# Designing a nanobody against UPF0102 protein A2218_11480

The surface covered by this nanobody (VHH) comprised a helix bearing leucine and lysine side chains, nearby loops and a strand, and the aromatic C-terminal tail of the target, UPF0102 protein A2218_11480 from unclassified Elusimicrobiota. All structures and binding effects described here came from computation, with nothing measured.

Target sequence, possibly a single domain: MSSSDLGRLAEDKAAEYLKTLGYKILDLRWGCPLGELDIVASEGGTMVFVEVRSRSSSSYGFPSETVTKKKQAKVIKAALSYLKAKNLKPEELRFDVIGFTGGAGEPEHIINAFEAGGYTF

Starting nanobody: QVQLVEYGGGSVQAGGYLRLSCVASGSTSNLVIMGWYRQAPGKERELVASIIFDWLTNYADSVKGRFTISRDNAKNTVYLQMNSLKPEDTAVYYCAATDLYELDVKYWGQGTQVTVSS

Computed backbone of the complex, before any changes:
């Protein structure tokens, strides 16, 4: 199974997980020239952009919570482009990370893993 | 190309207020994030407040509850209302802008002096 197939499966699993928590899924794999959004969801009045990470069964020790500043920038730019394209003004934005590690099946969900405002300056 | 020009600096007594404005001109359609930095003598430039589009705001802890950032897209102008000013707010205040394509601040204003005397 290719790495792109694994990533798509992880995104689909993450979306289903979020639905079980009561999130409304708004978009999957939304792209623009500035970047890509894995999952766009809402929880109450908060728009939630979810970055999905899947790791092989390797124990490389990558912090599952850590998204590089460059990747954060791309996700933030894509999120702002999404809001502009959809003409949305949510009261709050949130950036989450969902990671799948090993064969347990339960994802690791990091709520508010990084912030838009603090990044740009 | 974008040019930022600050207005509204000056001298006030502690406890006073000032309102800064920053007028953007040129190719402003992609200015998604705008904000204010300040630099006191002998210190590094620090973020004071930022605004994404015209509603999503962020503030430095030291100014929360005292300063308010706002933006009027029709006038291409961003404002900083500074209330309950303290001597520690004394600095040169710079308008800053980031377009959708850049990671760092792309455009800077010339700066405006704010002096708060005790």
């Amino acid at each position: 199974m290719s790495s792109s197939d694994l990533g798509r499966l992880a995104e689909d699993k993450a979306a289903e997980y979020l639905k079980t928590l009561g999130y409304k899924i708004l978009d999957l794999r939304w792209g623009c020239p500035l970047g890509e959004l894995d999952i766009v969801a809402s929880e109450g009045g908060t728009m939630v952009f979810v970055e999905v990470r899947s790791r092989s069964s390797s124990s490389y020790g990558f912090p599952s919570e850590t998204v590089t500043k460059k990747k954060q920038a791309k996700v933030i730019k894509a999120a702002l482009s999404y809001l502009k394209a959809k003409n949305l003004k949510p009261e709050e934005l949130r950036f989450d990370v969902i990671g799948f590690t090993g064969g347990a099946g339960e994802p690791e969900h990091i709520i508010n893993a990084f912030e838009a405002g603090g990044y740009t300056f | 190309q974008v040019q930022l020009v600050e207005y509204g600096g000056g001298s006030v007594q502690a406890g006073g207020y000032l309102r800064l404005s920053c007028v953007a001109s040129g190719s402003t359609s992609n200015l998604v994030i705008m904000g204010w930095y300040r630099q006191a003598p002998g210190k590094e430039r620090e973020l004071v407040a930022s605004i994404i589009f015209d509603w999503l705001t962020n503030y430095a802890d030291s100014v929360k509850g005292r300063f308010t950032i706002s933006r009027d897209n029709a006038k291409n102008t961003v404002y900083l209302q500074m209330n309950s000013l303290k001597p520690e707010d004394t600095a040169v205040y710079y308008c800053a802008a980031t377009d959708l394509y850049e990671l760092d601040v792309k455009y800077w204003g010339q700066g405006t002096q704010v002096t708060v005397s005790s």

Residues are numbered sequentially along each chain, without an antibody numbering scheme. At the start, the binder's CDR2 lay against target Leu80, Lys89 and Leu93, and its CDR3 reached target Leu34, Lys77 and Tyr119. Framework and CDR side chains surrounded the target's last residue, Phe121. Each variant was made from, and compared with, the best design so far, called the baseline. All substitutions were in the binder.

## 1. Trp55→Glu

Trp55→Glu underperformed the starting design in silico. The CDR2 tryptophan had packed against target Lys89, and the variant could not be docked with confidence. Glutamate can pair with lysine, but that possibility apparently did not make up for losing a broad aromatic ring.

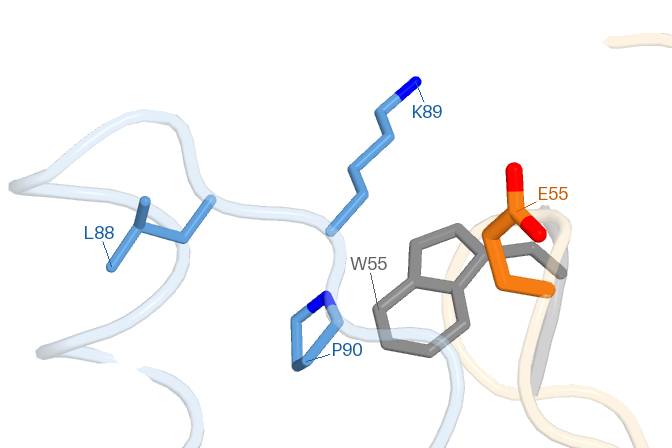
Trp55→Glu near target Leu88, Lys89 and Pro90, with the old side chain gray, the new one orange and target residues blue. Here and below, any dashes link polar atoms that lie close in one sampled model; some don't hold up in repeat predictions, and the text doesn't count them.

## 2. Leu103→Asn

Leu103→Asn was predicted to improve binding and became the baseline. In CDR3, leucine had rested against target Ala73, Lys77 and Tyr119, whereas asparagine hydrogen-bonded to Lys77. A backbone hydrogen bond with that lysine also passed from binder Tyr101 to Leu100. A neutral polar group may have suited the lysine's charged tip better than a hydrocarbon did.

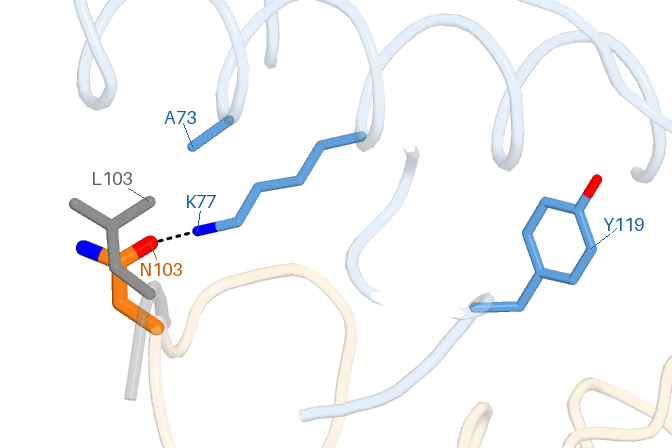
Leu103→Asn with target Ala73, Lys77 and Tyr119.

## 3. Thr98→Asp

Thr98→Asp scored above the baseline and was carried forward. The CDR3 threonine had packed on target Phe121. Aspartate kept that contact, formed a salt bridge with target Lys77, and both packed against and hydrogen-bonded to target Tyr119. Its carboxylate probably helped by engaging the helix and tail together.

The pose also shifted. Binder Asn30 gained a hydrogen bond to target Lys84, Tyr37 gained one to the Phe121 backbone, and Ile33 reached target Leu80. Losses included the backbone bond between binder Leu100 and Lys77.

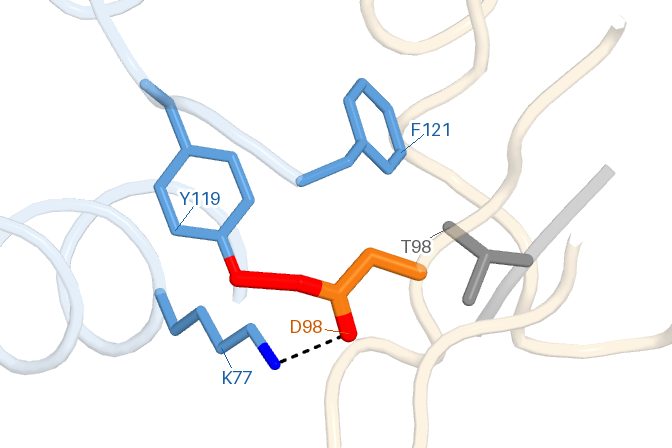
Thr98→Asp with target Lys77, Tyr119 and Phe121.

## 4. Ile33→Arg

The predicted effect of Ile33→Arg was strongly negative. This CDR1 isoleucine had nestled among target Leu80, Tyr119 and Phe121, and no reliable pose emerged with arginine. A long, charged side chain was probably hard to accommodate in that hydrophobic cluster.

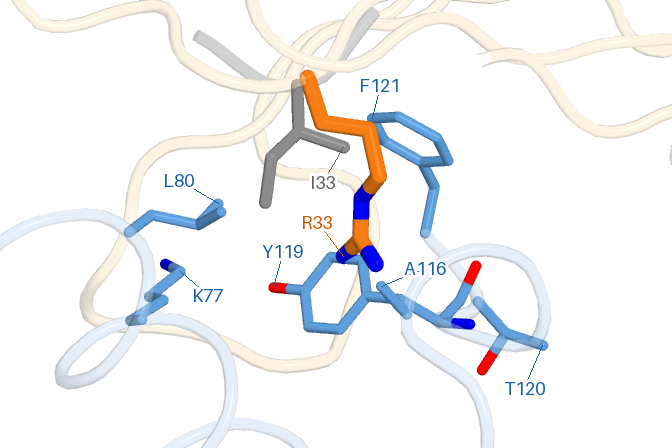
Ile33→Arg laid onto the earlier design's pose, with target Lys77, Leu80, Tyr119 and Phe121.

## 5. Asn58→Asp + Ala96→Leu

Asn58→Asp + Ala96→Leu scored about level with the baseline, which was retained. In CDR2, aspartate still touched target Gly117 but lacked asparagine's hydrogen bond to its backbone. In CDR3, leucine packed on target Phe121 as alanine had. Binder Tyr37 and Lys106 lost hydrogen bonds to the tail, while Lys106 no longer sat near the like charge of target Lys77. These changes may have been minor or may have cancelled.

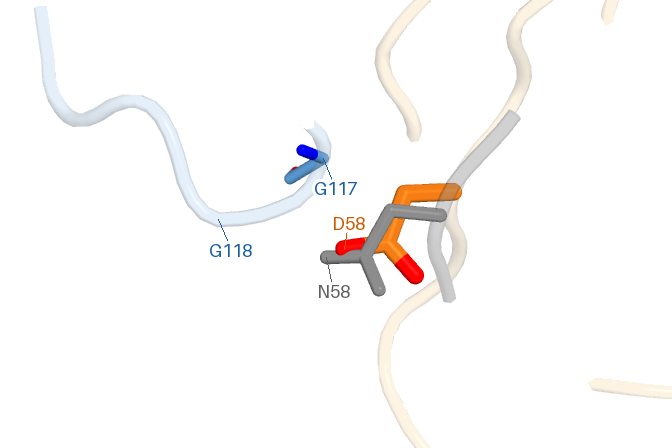
Asn58→Asp with target Gly117 and Gly118.

## 6. Trp55→Asp

Trp55→Asp was predicted to impair binding severely. In the baseline, tryptophan lay against target Lys89 and hydrogen-bonded to the backbone of target Pro90. The variant's placement was uncertain. Like glutamate, aspartate offered neither the ring surface nor its hydrogen-bond donor, a likely reason why both acids fared poorly.

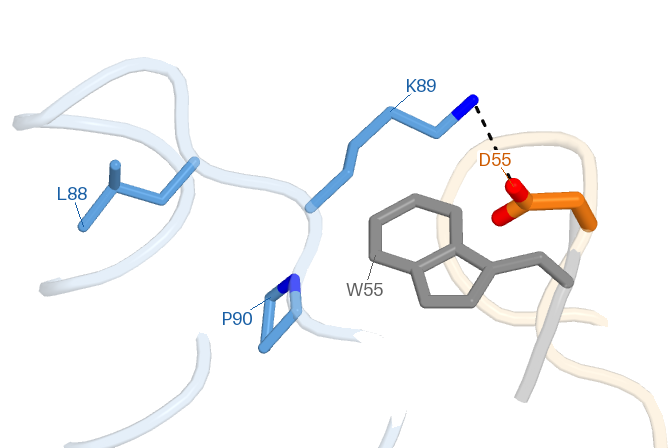
Trp55→Asp with target Leu88, Lys89 and Pro90.

## 7. Val32→Tyr + Leu56→Arg

Val32→Tyr + Leu56→Arg scored far below the baseline. Val32 in CDR1 had only grazed target Leu80, while Leu56 in CDR2 had packed against target Leu93. The model found no dependable arrangement for the variant. Placing a charge against a leucine was a plausible cost, but the bulky tyrosine could also have been responsible.

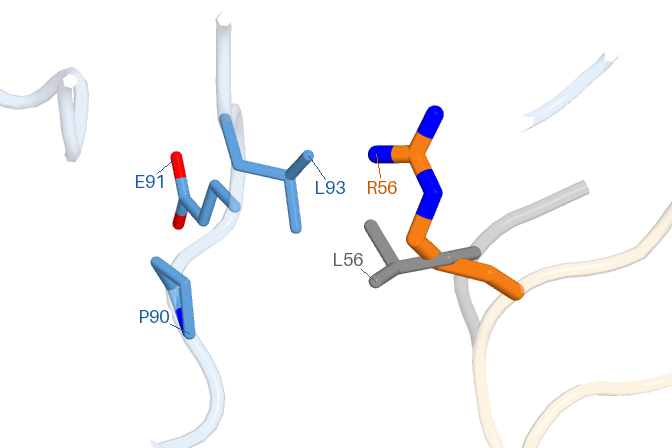
Leu56→Arg with target Pro90, Glu91 and Leu93.

## 8. Ala96→Gln + Asp98→Pro

The baseline outperformed Ala96→Gln + Asp98→Pro in silico. Both CDR3 positions stopped packing on target Phe121 and merely brushed the tail. Proline could reproduce neither the salt bridge to target Lys77 nor the hydrogen bond to Tyr119, and binder Asn30, Tyr37 and Asn58 lost hydrogen bonds too. Removing the aspartate was a likely cause, though glutamine's share was unknown.

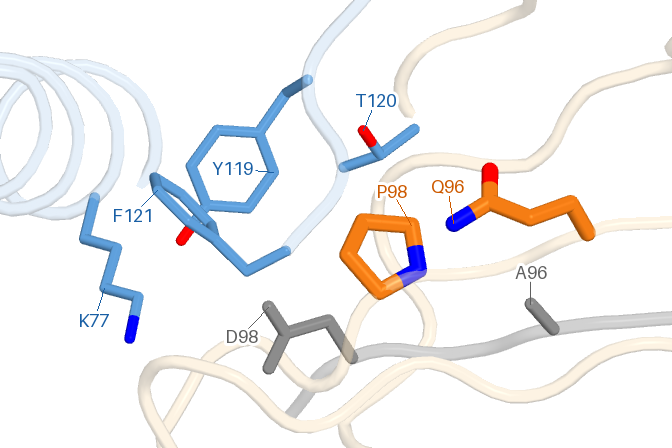
Ala96→Gln + Asp98→Pro with target Lys77, Tyr119, Thr120 and Phe121.

## 9. Val32→Thr + Gly35→Ser + Asn103→Asp

Val32→Thr + Gly35→Ser + Asn103→Asp had a large negative predicted effect. In the baseline, CDR1 residues Val32 and Gly35 had only slight contact with target Leu80 and Phe121, respectively, and Asn103 by then only skimmed target Lys77. No confident complex was obtained. Such light contacts did not explain the drop, which might have reflected altered loop shape.

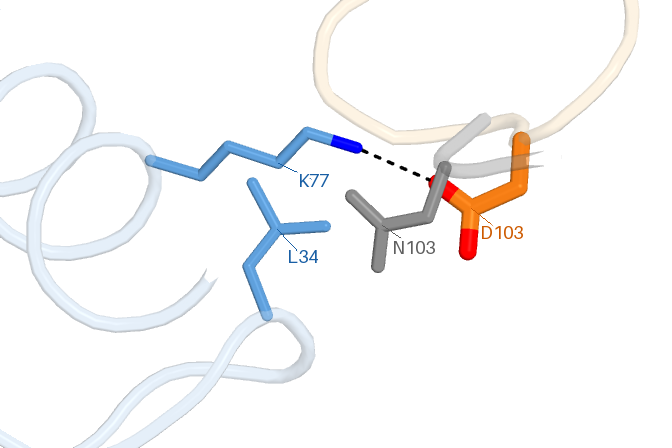
Asn103→Asp with target Leu34 and Lys77.

## 10. Tyr101→Trp

Tyr101→Trp scored below the baseline. Either ring packed on target Leu34 from CDR3, so the larger one found no new partner. Meanwhile, binder Asn30 lost its hydrogen bond to target Lys84, and Ile52 lost contact with target Ala116. The extra bulk may have disturbed the fit elsewhere.

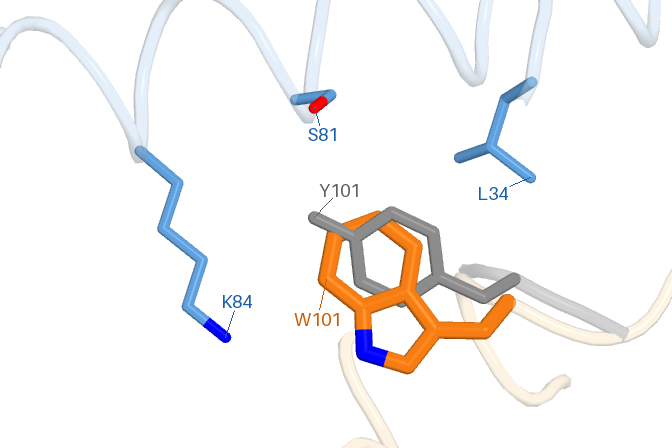
Tyr101→Trp with target Leu34, Ser81 and Lys84.

## 11. Met34→Leu

The predicted effect of Met34→Leu was neutral, and the baseline stood. Both side chains at this CDR1 position made only glancing contact with target Phe121. Binder Leu100 gained packing on target Leu80, without an evident benefit. The exchange of similar hydrophobic residues appeared to be tolerated.

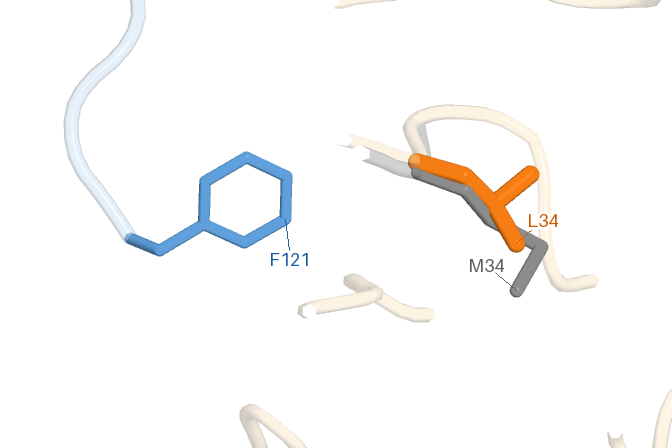
Binder Met34→Leu with target Phe121.

## 12. Asn30→Gly + Leu100→Tyr + Tyr101→Phe

Asn30→Gly + Leu100→Tyr + Tyr101→Phe greatly underperformed the baseline in silico. Glycine removed CDR1's side-chain hydrogen bond to target Lys84. In CDR3, Leu100 had packed on target Leu34, Lys77 and Ser81. Tyrosine there packed on Leu34 and Leu80 and hydrogen-bonded to Ser81 and the helix backbone, while Phe101 scarcely reached Leu34.

Binder Asp98 also lost its salt bridge to Lys77. The new hydrogen bonds apparently could not offset the losses, although no single substitution could be blamed.

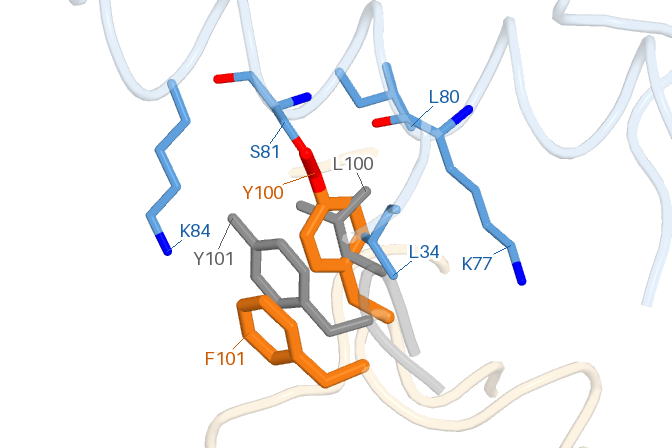
Leu100→Tyr + Tyr101→Phe with target Leu34, Lys77, Leu80, Ser81 and Lys84.

## 13. Ser29→Trp

Ser29→Trp left predicted binding about unchanged and was not kept. Like serine, tryptophan at this CDR1 position hardly met target Lys84. Binder Ile52 lost contact with target Ala116, and Lys106 lost its hydrogen bond to target Tyr119, at no clear cost. The ring probably had too little target surface within reach to help.

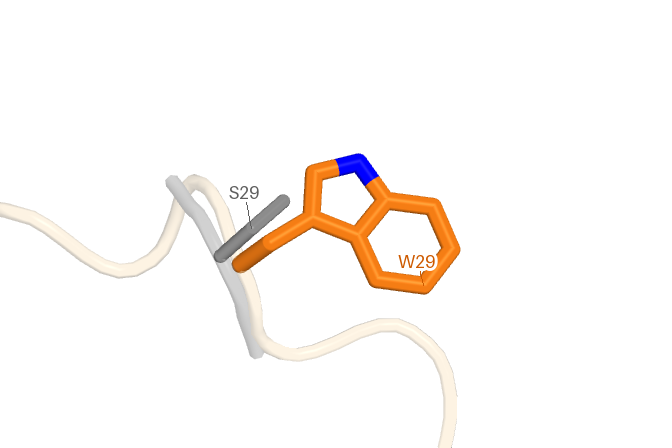
Ser29→Trp, with no target residue close enough to be drawn.

## 14. Leu56→Trp + Asp98→His + Leu100→Lys

For Leu56→Trp + Asp98→His + Leu100→Lys, the predicted effect was sharply negative. The original residues had supplied packing on target Leu93, the salt bridge to target Lys77, and packing between target Leu34 and the helix, respectively. The variant yielded no trustworthy pose. Removing an acid while adding a lysine near Lys77 probably worsened the charge balance, and tryptophan may have caused crowding, but these effects were not separated.

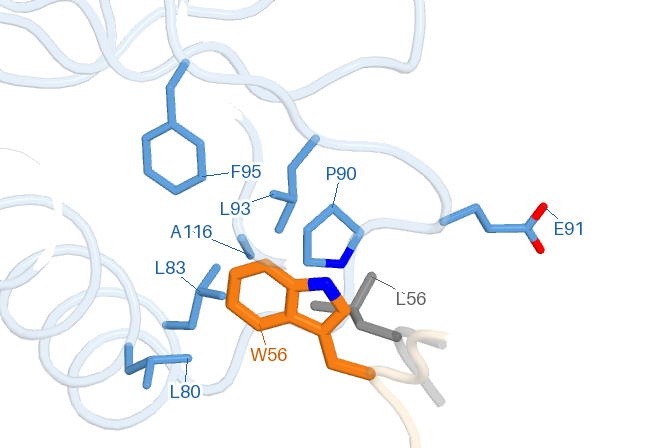
Leu56→Trp with target residues including Leu83, Pro90, Leu93 and Phe95.

## 15. Asp98→Ile + Tyr101→Phe + Asn103→Leu

Asp98→Ile + Tyr101→Phe + Asn103→Leu was predicted to impair binding. Ile98 kept contact with target Phe121 but gave up the polar bonds to Lys77 and Tyr119. Phe101 still lay on target Leu34, and Leu103 packed on target Lys77 and Thr120. The pose shifted, drawing binder Ile33 and Ile52 off target Leu80 and bringing Leu47 and Ser50 onto Phe121. With both earlier gains undone, a more hydrophobic CDR3 seemed a poor match for the lysine.

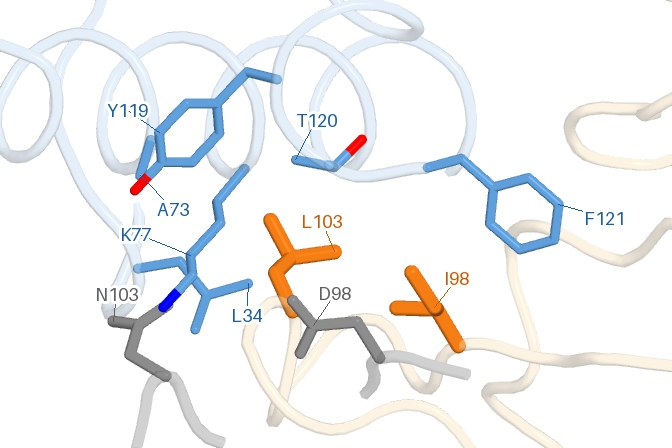
Asp98→Ile + Asn103→Leu with target Lys77, Tyr119, Thr120 and Phe121.

## 16. Trp55→Gly

Trp55→Gly scored well below the baseline, by a large margin. Tryptophan's packing on target Lys89 and hydrogen bond to the Pro90 backbone vanished, and glycine held no lasting contact. Because glycine added no charge, the results at this position together pointed to loss of the tryptophan itself as the shared problem.

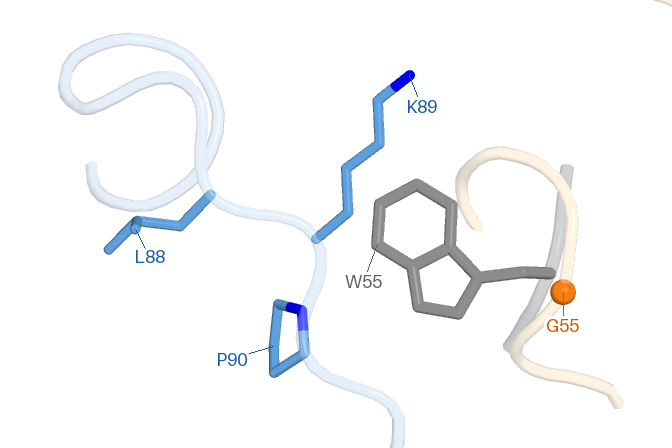
Trp55→Gly with target Leu88, Lys89 and Pro90.

## 17. Ser50→Ile + Leu56→Ile + Tyr101→Asn

Ser50→Ile + Leu56→Ile + Tyr101→Asn outperformed the baseline in silico and replaced it. In CDR2, Ser50 had only skirted target Gly117, whereas isoleucine packed on Gly117, Tyr119 and Phe121. Ile56 preserved the contact with target Leu93, and Asn101 largely withdrew from target Leu34. Elsewhere, binder Ser29 gained a backbone hydrogen bond with target Lys84, Asp98 packed on Lys77, and Leu100 reached Leu80. Filling space beside the aromatic tail was a plausible source of the gain, but no substitution was tested alone.

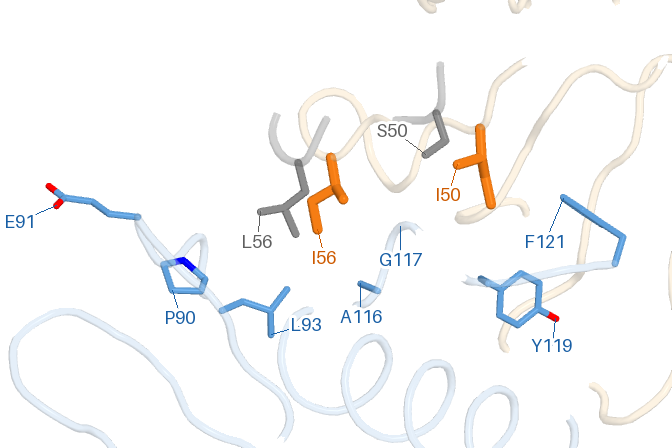
Ser50→Ile + Leu56→Ile with target Leu93, Gly117, Tyr119 and Phe121.

## 18. Met34→Leu + Glu102→Asp

The predicted effect of Met34→Leu + Glu102→Asp was positive, and both substitutions were kept. Binder position 34 remained marginal to target Phe121. In CDR3, Glu102 had made a backbone hydrogen bond with target Lys77, while aspartate had no persistent contact. Binder Tyr37 lost its hydrogen bond to Phe121, and Asp98 its packing on Lys77, so the contacts did not explain the gain. Met34→Leu alone had been neutral, hinting at a role for Asp102, but that comparison used a different baseline.

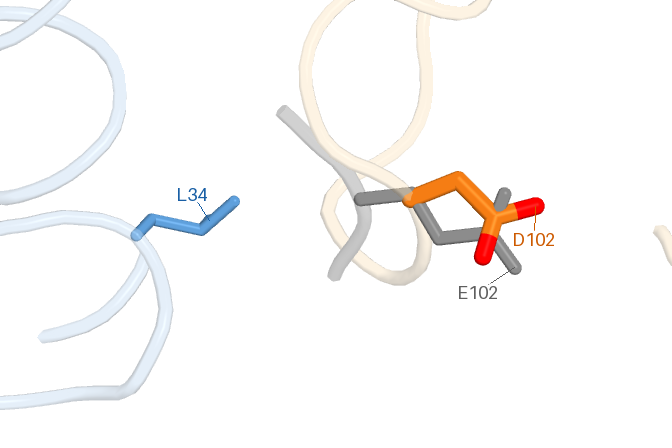
Glu102→Asp with target Leu34.

## What the predictions favored at this surface

Variant 18 was the best design overall, scoring far above the start with a confidently modelled interface. It carried Met34→Leu, Ser50→Ile, Leu56→Ile, Thr98→Asp, Tyr101→Asn, Glu102→Asp and Leu103→Asn.

Final nanobody: QVQLVEYGGGSVQAGGYLRLSCVASGSTSNLVILGWYRQAPGKERELVAIIIFDWITNYADSVKGRFTISRDNAKNTVYLQMNSLKPEDTAVYYCAADDLNDNDVKYWGQGTQVTVSS

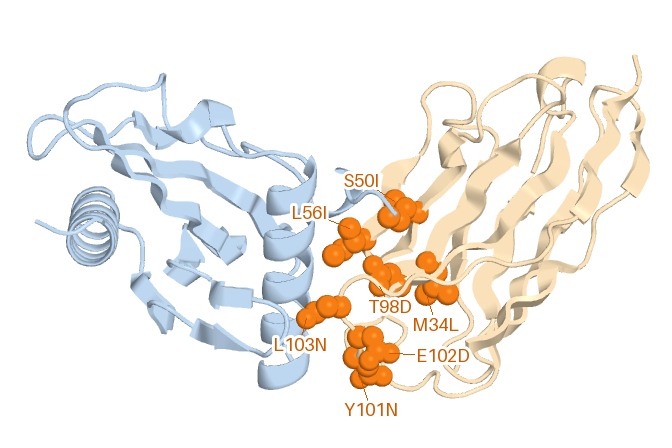
The final complex, with the target pale blue, the binder pale orange and side chains that differ from the start as orange spheres.

The predictions favored hydrophobic cover for target Leu80, Tyr119 and Phe121. Binder Ile33 touched all of these, Ile50 lay against the tail, and Ile52 and Phe53 lay against Leu80. Framework Tyr37 and Trp108 also packed on Phe121. Aliphatic residues at binder positions 56 and 100 suited target Leu93 and Leu34, respectively, although replacements there were only tested in combination.

Around this core, the target's lysines called for specific partners. Lys77 was best served by aspartate at binder position 98, which also hydrogen-bonded to Tyr119. Asparagine was preferred to leucine at nearby position 103, although its own hydrogen bond did not persist. Lys84 hydrogen-bonded to binder Asn30, and Lys89 paired with binder Asp54 while packing against Trp55.

The predictions argued against replacing Trp55 with an acid or glycine, putting arginine at position 33, or enlarging position 101 to tryptophan. Every combination that removed Asp98 also scored lower, and extra bulk at peripheral position 29 brought no predicted benefit.